User: How does this 84-residue minibinder sit on its target, an ASPIC/UnbV domain-containing protein from Geodia barretti?

Target: MGPVFVWMNGGGENHWVTLVLKGRMGVDGTGSNADAVGARVHLNAGGRTQVQEVRAGSSYLSMDSIALEFGIGTAVMVDEIEVRWPSGRIQVIEDVPADQVVAIEEPGS

Starting design: QRLPLDLRRLRRINFAASRGNNYSFLATDRDGNRWLITVETPRPPARPGPFVEISPEELERILRENPDRVRIHPLRYREVDASQ

A model of the two together, with the target as the first chain:
Amino acid sequence: MGPVFVWMNGGGENHWVTLVLKGRMGVDGTGSNADAVGARVHLNAGGRTQVQEVRAGSSYLSMDSIALEFGIGTAVMVDEIEVRWPSGRIQVIEDVPADQVVAIEEPGS
Amino acid sequence: QRLPLDLRRLRRINFAASRGNNYSFLATDRDGNRWLITVETPRPPARPGPFVEISPEELERILRENPDRVRIHPLRYREVDASQ
């Protein structure tokens, strides 16, 4: 694919976002485990809320860590991502454009 | 116009993740704002391990080598009281 436009699926078709979560254990030895196993994510896009959980052994062949993949239909933006970390912390990310991988790091203390 | 963000204002840069040829970096600037920087490149970074901190100079080189394949946008986030 050339460097011209960011739409991965041909524009006006199905859009996506992939989330990769890093728990604080992988950063400073506190909080959630490094791979965020057990984190629960509520993603709101296109008037719908989808829920996924980070599970050990999840596969995403082109990723180098555990990832959550969301199909968001014709929406070109994710309105809200709520991450419920295994540590109990809740983090909200808003207004994320579609068709990219989004790295999310658990907040520090 | 090439970048909406002055890379010299970045304080911390991670190589966050990749999917195919898409590489994403999470950066924090001097004011504490977080930025998602996505680069499409046919040549993966020399060490693509997730969440490996890289220098602003290394990021600048990667972006300069892929000038038409870069997206940068702010991440707006907040933490919510878990007792809710």

Expert: Every structure and outcome here is computed, and none is measured. The binder's sixth strand pairs with a target strand, its Arg76, Arg78 and Val80 making backbone hydrogen bonds to the target's Glu94, Val92 and Ile90. Binder Ala16, Ser24 and Leu36 cover the target from Gln100 to Ala103, and binder Phe51 meets target Lys22. Salt bridges reach the target's Glu69, Arg89, Glu94 and Glu105.

User: Taking the best design so far as the parent each time, would the binder changes p.His73Phe and p.Val80Leu make predicted binding worse or better?

Expert: Neither, so the parent stays. Phe73 keeps histidine's contact with target Pro97 and adds Gln100. Leu80 holds target Ile90 as valine does and also reaches Val92. The extra hydrophobic contact brings no clear benefit.

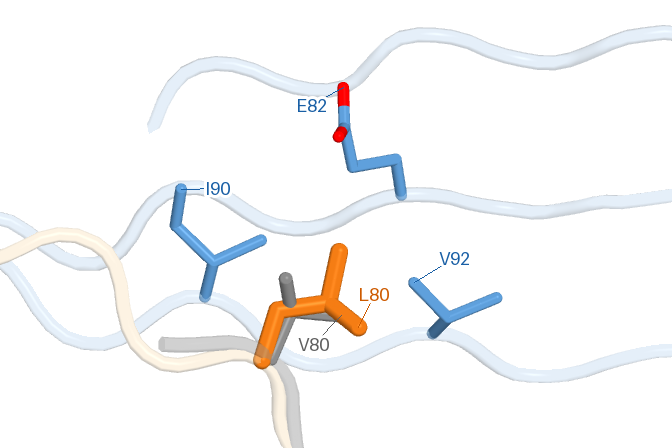
The p.Val80Leu change, with the old side chain gray, the new one orange, and target Glu82, Ile90 and Val92 blue. The close-ups each come from a single predicted structure, whose polar contacts are dashed; the text goes by what most predictions agree on, which may be fewer bonds.

User: Is the p.Arg19Lys version expected to bind better than the parent?

Expert: No, they're on par, and arginine stays. Lysine loses target Val101 but still rests against Trp16 and pairs with Glu69, suggesting that either long, positive side chain can serve on this part of the first strand.

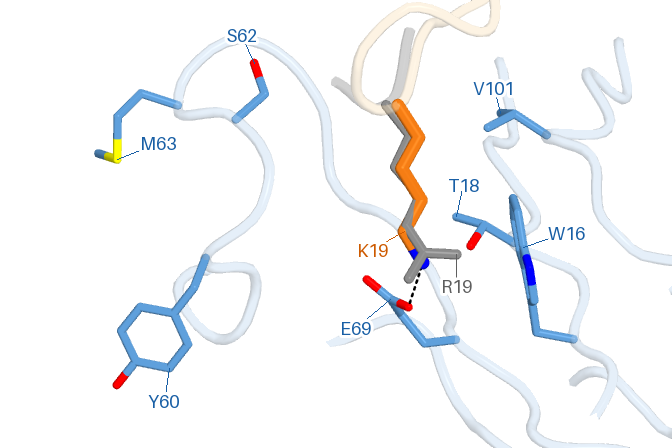
The p.Arg19Lys change near target Trp16, Glu69 and Val101.

User: Is the p.His73Thr mutant predicted to bind worse than the parent?

Expert: No, better, and it becomes the parent. Threonine, on the fifth strand, lies against target Pro97 as histidine does. Binder Leu26 gains target Ala103, while binder Ala17, Arg19 and Arg71 lose target Val20, Val101 and Asp99, respectively. These contacts don't readily explain the gain.

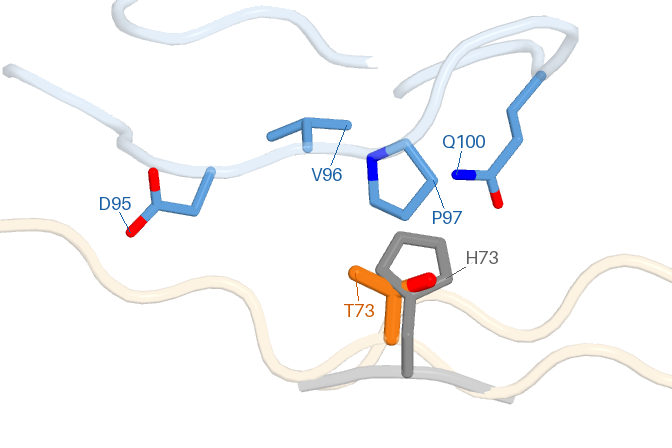
The p.His73Thr change beside target Pro97 and Gln100.

User: Hypothetically, would p.Arg71Ser with p.Thr73Val weaken or strengthen binding?

Expert: The prediction is weaker binding, so neither is kept. In the parent, both residues touch target Pro97, and Arg71 hydrogen-bonds to the backbone of target Ala98. Their replacements only graze the target, and the binder shifts. Serine may be too short to reach, but the changes aren't tested separately.

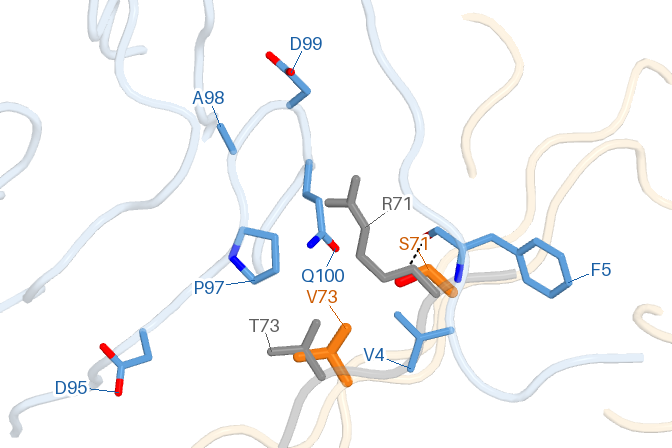
The p.Arg71Ser and p.Thr73Val changes near target Phe5, Pro97, Ala98 and Gln100.

User: Does p.Leu26Ile give a better predicted binder than the parent?

Expert: No, a poorer one, so leucine stays. Either side chain reaches target Ala103 from the second strand, leaving no explanation in the contacts. Isoleucine branches closer to the backbone, which might fit less comfortably.

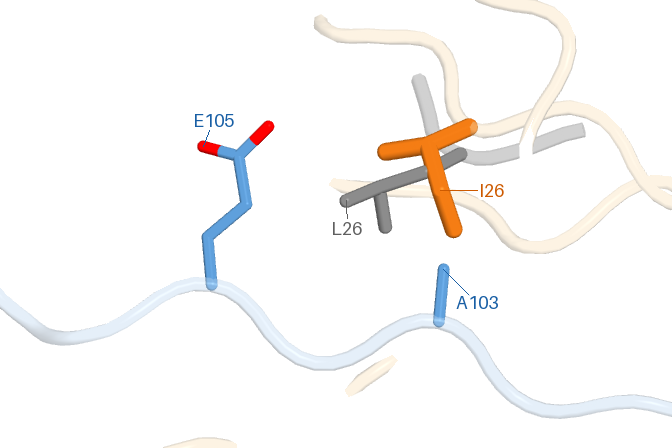
The p.Leu26Ile change beside target Ala103 and Glu105.

User: Is the mutant with p.Ser24Leu and p.Arg78Gln expected to bind worse?

Expert: Yes, far worse, and it is dropped. It has no reliable placement on the target, so its contacts are unknown. Leucine lacks the hydroxyl that lets Ser24 bond to the backbone of target Val101, and glutamine lacks the charge that pairs Arg78 with target Glu94. Either loss could matter.

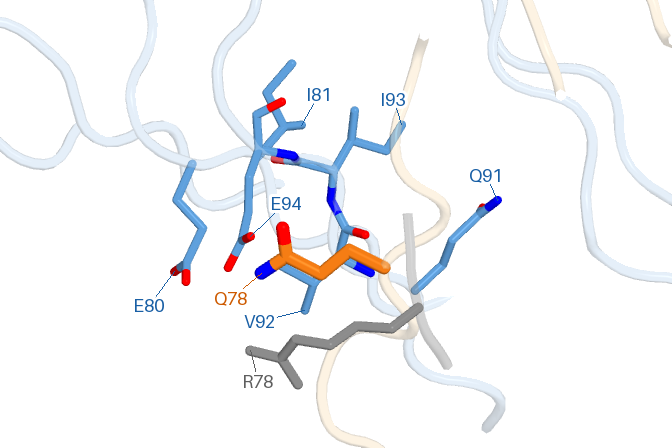
The p.Arg78Gln change, overlaid on the parent's pose, near target Glu80, Val92 and Glu94.

User: Would p.Arg71His with p.Tyr77Arg make modelled binding worse or better?

Expert: Much worse, with no dependable binding arrangement, so the parent stands. There, Arg71 bonds to the backbone of target Ala98, and Tyr77 lies against target Gln91 and Ile93. Shortening the first side chain or trading the second's ring for a charge could be responsible.

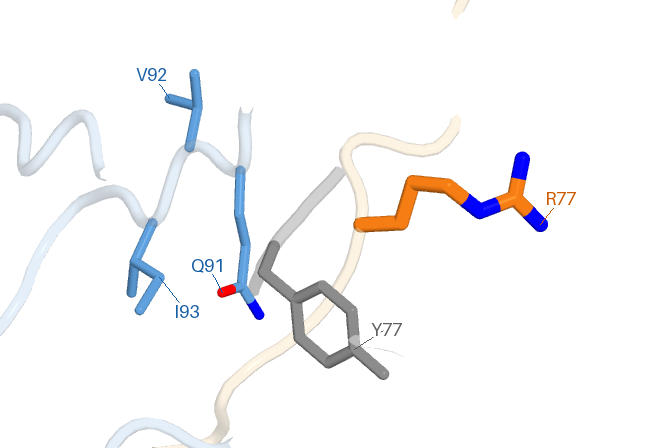
The p.Tyr77Arg change, overlaid on the parent's pose, beside target Gln91, Val92 and Ile93.

User: Is the version with p.Leu36Asp and p.Pro50Ile a better predicted binder?

Expert: No, a far poorer one that cannot be placed with confidence, and neither change is kept. The parent's Leu36, on the third strand, nestles against target Gln100 and Val102, while its loop residue Pro50 meets target Ser65. Burying aspartate's charge is probably costly, though removing proline could also loosen the loop.

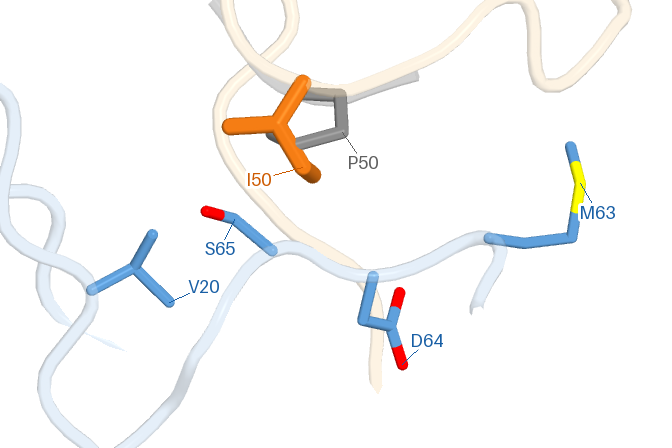
The p.Pro50Ile change near target Met63, Asp64 and Ser65.

User: Is the mutant with p.Asn14Trp and p.Arg34Gln predicted to bind worse?

Expert: No, far better, and both changes join Thr73 in the parent. Asn14, on the first strand, has no lasting target contact, whereas tryptophan lies against target Lys22 and hydrogen-bonds to Glu105. Its broad ring suits lysine's long side chain, and its ring NH can donate to a carboxylate.

On the third strand, Gln34 replaces arginine's salt bridge to target Glu105 with a hydrogen bond and removes a positive charge near target Arg24, although binder Arg12 now sits near that residue. Added packing and altered charge may both help, but their shares can't be separated.

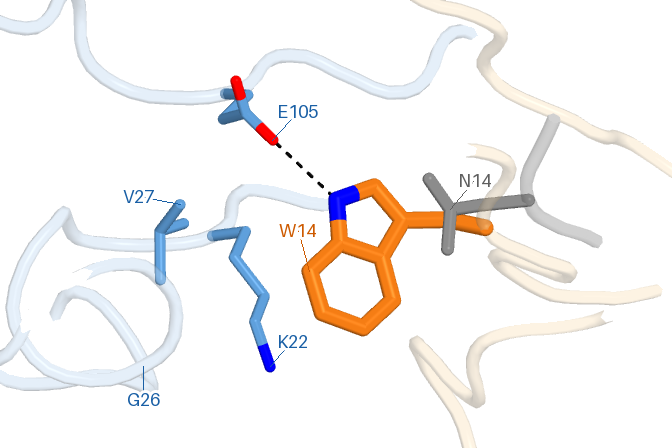
The p.Asn14Trp change among target Lys22, Gly26, Val27 and Glu105.

User: Would p.Phe51Ala be expected to hurt or help binding?

Expert: To hurt it greatly, so phenylalanine stays. In this parent its ring extends from the fourth strand across target Val20, Leu21, Lys22 and Ala103. Alanine only brushes Lys22, and binder Ala17 loses target Val20 too. The ring probably fills a largely hydrophobic space that a methyl group leaves empty.

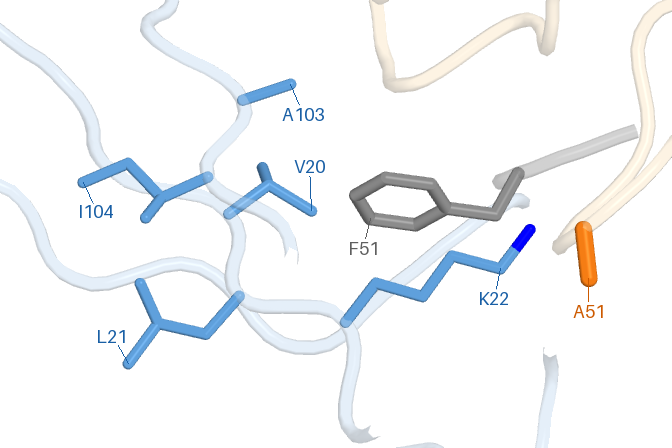
The p.Phe51Ala change facing target Val20, Leu21, Lys22 and Ala103.

User: Does p.Ser18Asn with p.Phe51Asn make a better predicted binder?

Expert: No, a poorer one, and it is set aside. Asn18, on the first strand, skims target Leu61 and Ser62, where serine has no steady partner. Asn51 retains just a trace of the ring's contact with target Lys22. A small polar group seems ill suited to that patch, though both changes may contribute.

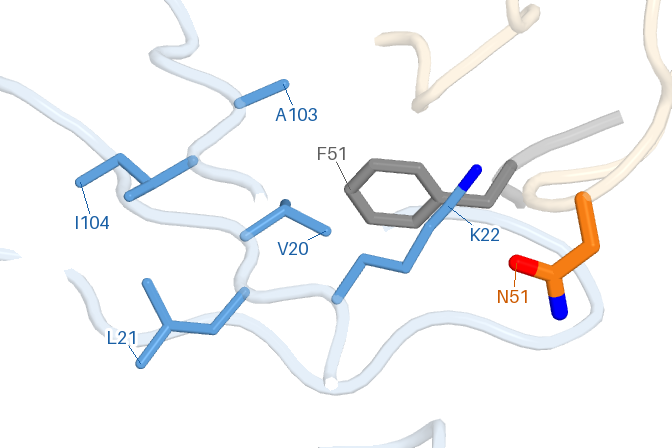
The p.Phe51Asn change near target Val20, Leu21, Lys22 and Ala103.

User: Is modelled binding worse for the p.Leu36Phe mutant?

Expert: Yes, far worse, so leucine remains. Phenylalanine keeps leucine's contacts with target Gln100 and Val102 and adds Val101 and Ala103, so lost contact isn't the explanation. The ring may be too bulky to settle well here. Touching more of the target need not mean fitting it better.

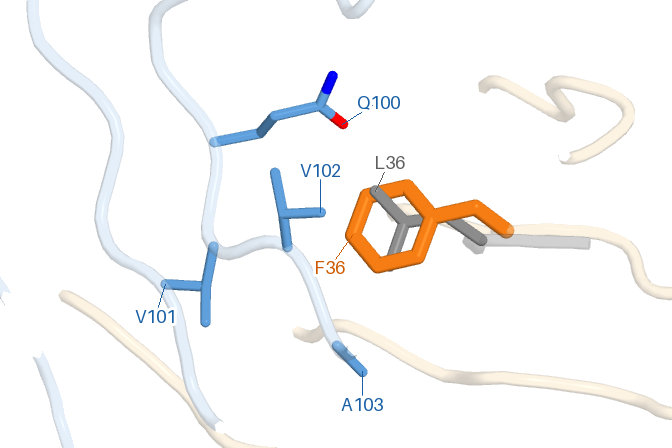
The p.Leu36Phe change along target Gln100, Val101, Val102 and Ala103.

User: Would p.Phe51Met with p.Arg78Asp lower or raise predicted affinity?

Expert: Lower it sharply, so neither is carried forward. Of the ring's target partners, methionine keeps only Lys22. Asp78 preserves the backbone bond to target Val92 but loses arginine's packing there and its salt bridges to target Glu80 and Glu94. Repulsion from those glutamates may compound the lost packing.

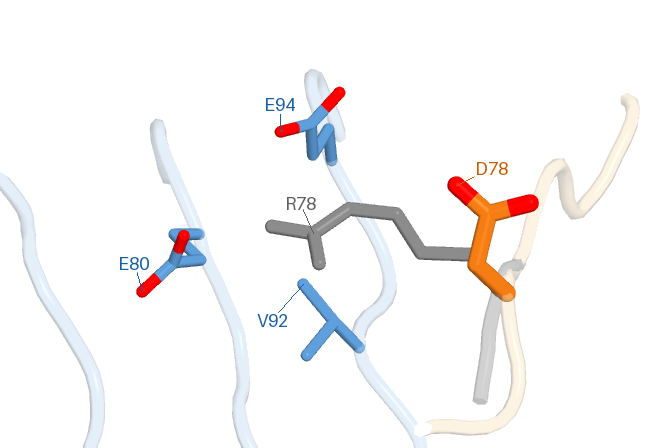
The p.Arg78Asp change near target Glu80, Val92 and Glu94.

User: Is the p.Val80Pro version expected to be the better binder?

Expert: No, it's level with the parent, which keeps valine. Proline still touches target Ile90 but has no amide hydrogen, and the backbone bond disappears. Binder Glu79 also loses target Arg89, while binder Arg76 gains a backbone bond to target Glu94 and a salt bridge to Asp95, perhaps compensating.

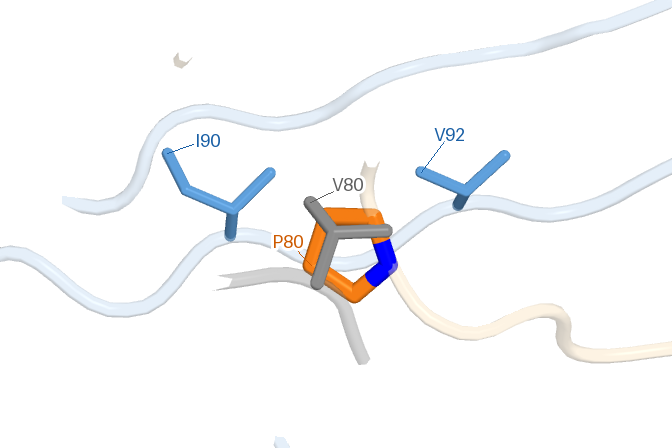
The p.Val80Pro change beside target Ile90 and Val92.

User: Is the mutant with p.Arg12Gln and p.Phe51Gln a worse predicted binder?

Expert: Yes, by a wide margin, and the parent stays. On the first strand, Gln12 removes a like charge near target Arg24 but gives up the salt bridge to target Glu105. Gln51 touches target Lys22 without covering Val20, Leu21 or Ala103. That echoes the other Phe51 replacements, while Arg12's own importance remains uncertain.

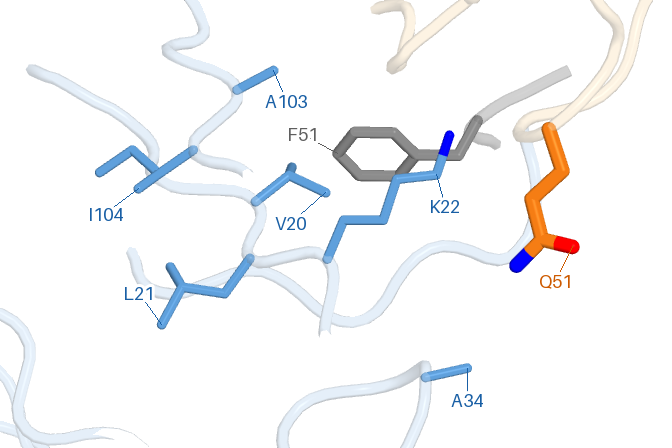
The p.Phe51Gln change opposite target Val20, Leu21, Lys22 and Ala103.

User: Hypothetically, would p.Ala16Tyr make binding worse or better?

Expert: Worse, by prediction, so alanine stays. Alanine, on the first strand, scarcely reaches target Val20 and Ala103. Tyrosine spreads over target Val101 to Ala103 and bonds to Val101's backbone. However, binder Arg19 loses its salt bridge to target Glu69, and binder Ser24 its packing against target Val101, suggesting that the ring crowds useful neighbours.

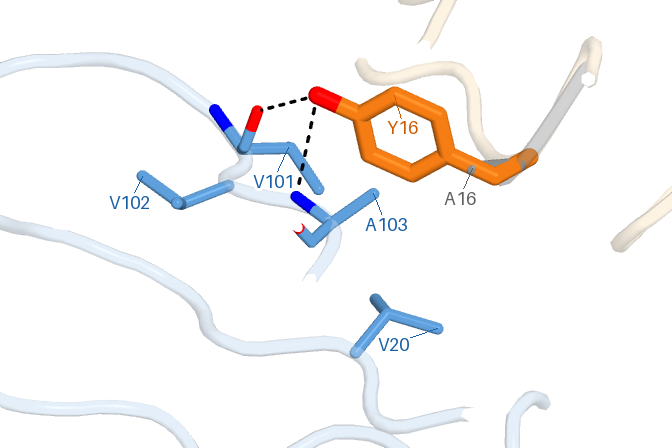
The p.Ala16Tyr change near target Val20, Val101, Val102 and Ala103.

User: Does p.Phe51Leu with p.Glu79Asp improve on the parent's computed binding?

Expert: No, it's poorer, and both are discarded. Leucine is hydrophobic yet only grazes target Lys22, so the ring's size and shape may matter too. Asp79 keeps glutamate's charge but, being shorter, apparently cannot maintain the salt bridge to target Arg89 or the contact with Pro107. Either change could account for the decline.

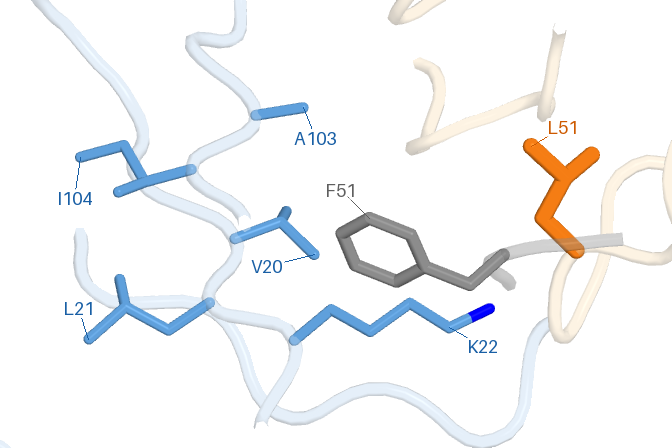
The p.Phe51Leu change beside target Val20, Leu21, Lys22 and Ala103.

User: Is the p.Val80Ser mutant expected to bind worse than the parent?

Expert: No, they're comparable, and valine is retained. Serine loses both the packing and the backbone bond with target Ile90. As with proline, binder Glu79 releases target Arg89 while binder Arg76 engages target Glu94 and Asp95, so the strand seems able to shift its grip.

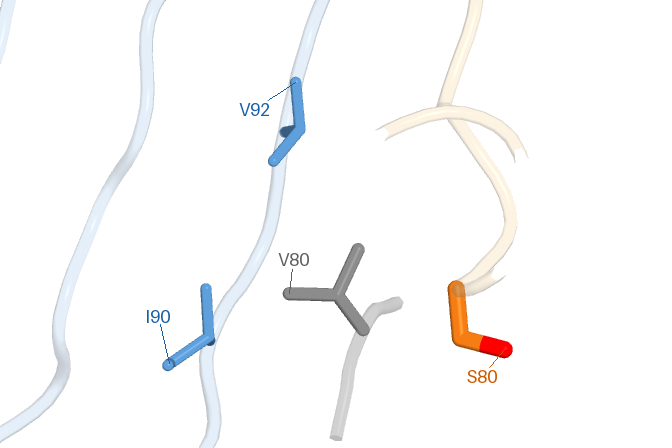
The p.Val80Ser change near target Ile90 and Val92.

User: Which design comes out best overall?

Expert: The one carrying p.Asn14Trp, p.Arg34Gln and p.His73Thr. It is predicted to bind far better than the start, with a confidently modelled interface.

Final design: QRLPLDLRRLRRIWFAASRGNNYSFLATDRDGNQWLITVETPRPPARPGPFVEISPEELERILRENPDRVRITPLRYREVDASQ

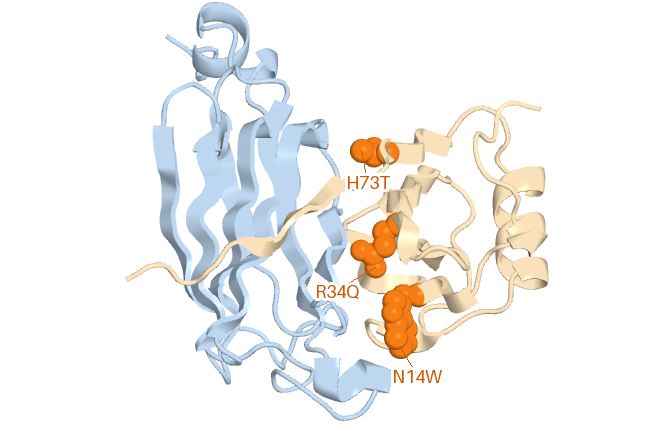
The whole final complex, with the target pale blue, the binder pale orange and the side chains that differ from the start as orange spheres.

User: What does this target want from a binder?

Expert: The predictions favor aromatic cover around target Lys22, with binder Phe51 spanning the neighbouring hydrophobic patch. They also favor Trp14 and Gln34 in the binder, tested only together, each hydrogen-bonding to target Glu105. Along the target stretch from Pro97 to Ala103, the binder does best with threonine at 73, leucines at 26 and 36, and a small residue at 16.

Strand pairing and complementary charges complete the modelled interface, with binder Arg78 facing target Glu80 and Glu94, and arginine or lysine at binder position 19 facing target Glu69. The binder's Ser24, Arg71, Tyr77 and Arg78 look worth keeping, though the evidence comes from paired changes, while its position 80 tolerates varied side chains.

The predictions argue against replacing the binder's Phe51 ring with smaller or polar groups, putting acidic residues beside the target's glutamates, and forcing aromatic rings into binder positions 16 or 36, even when they add contacts.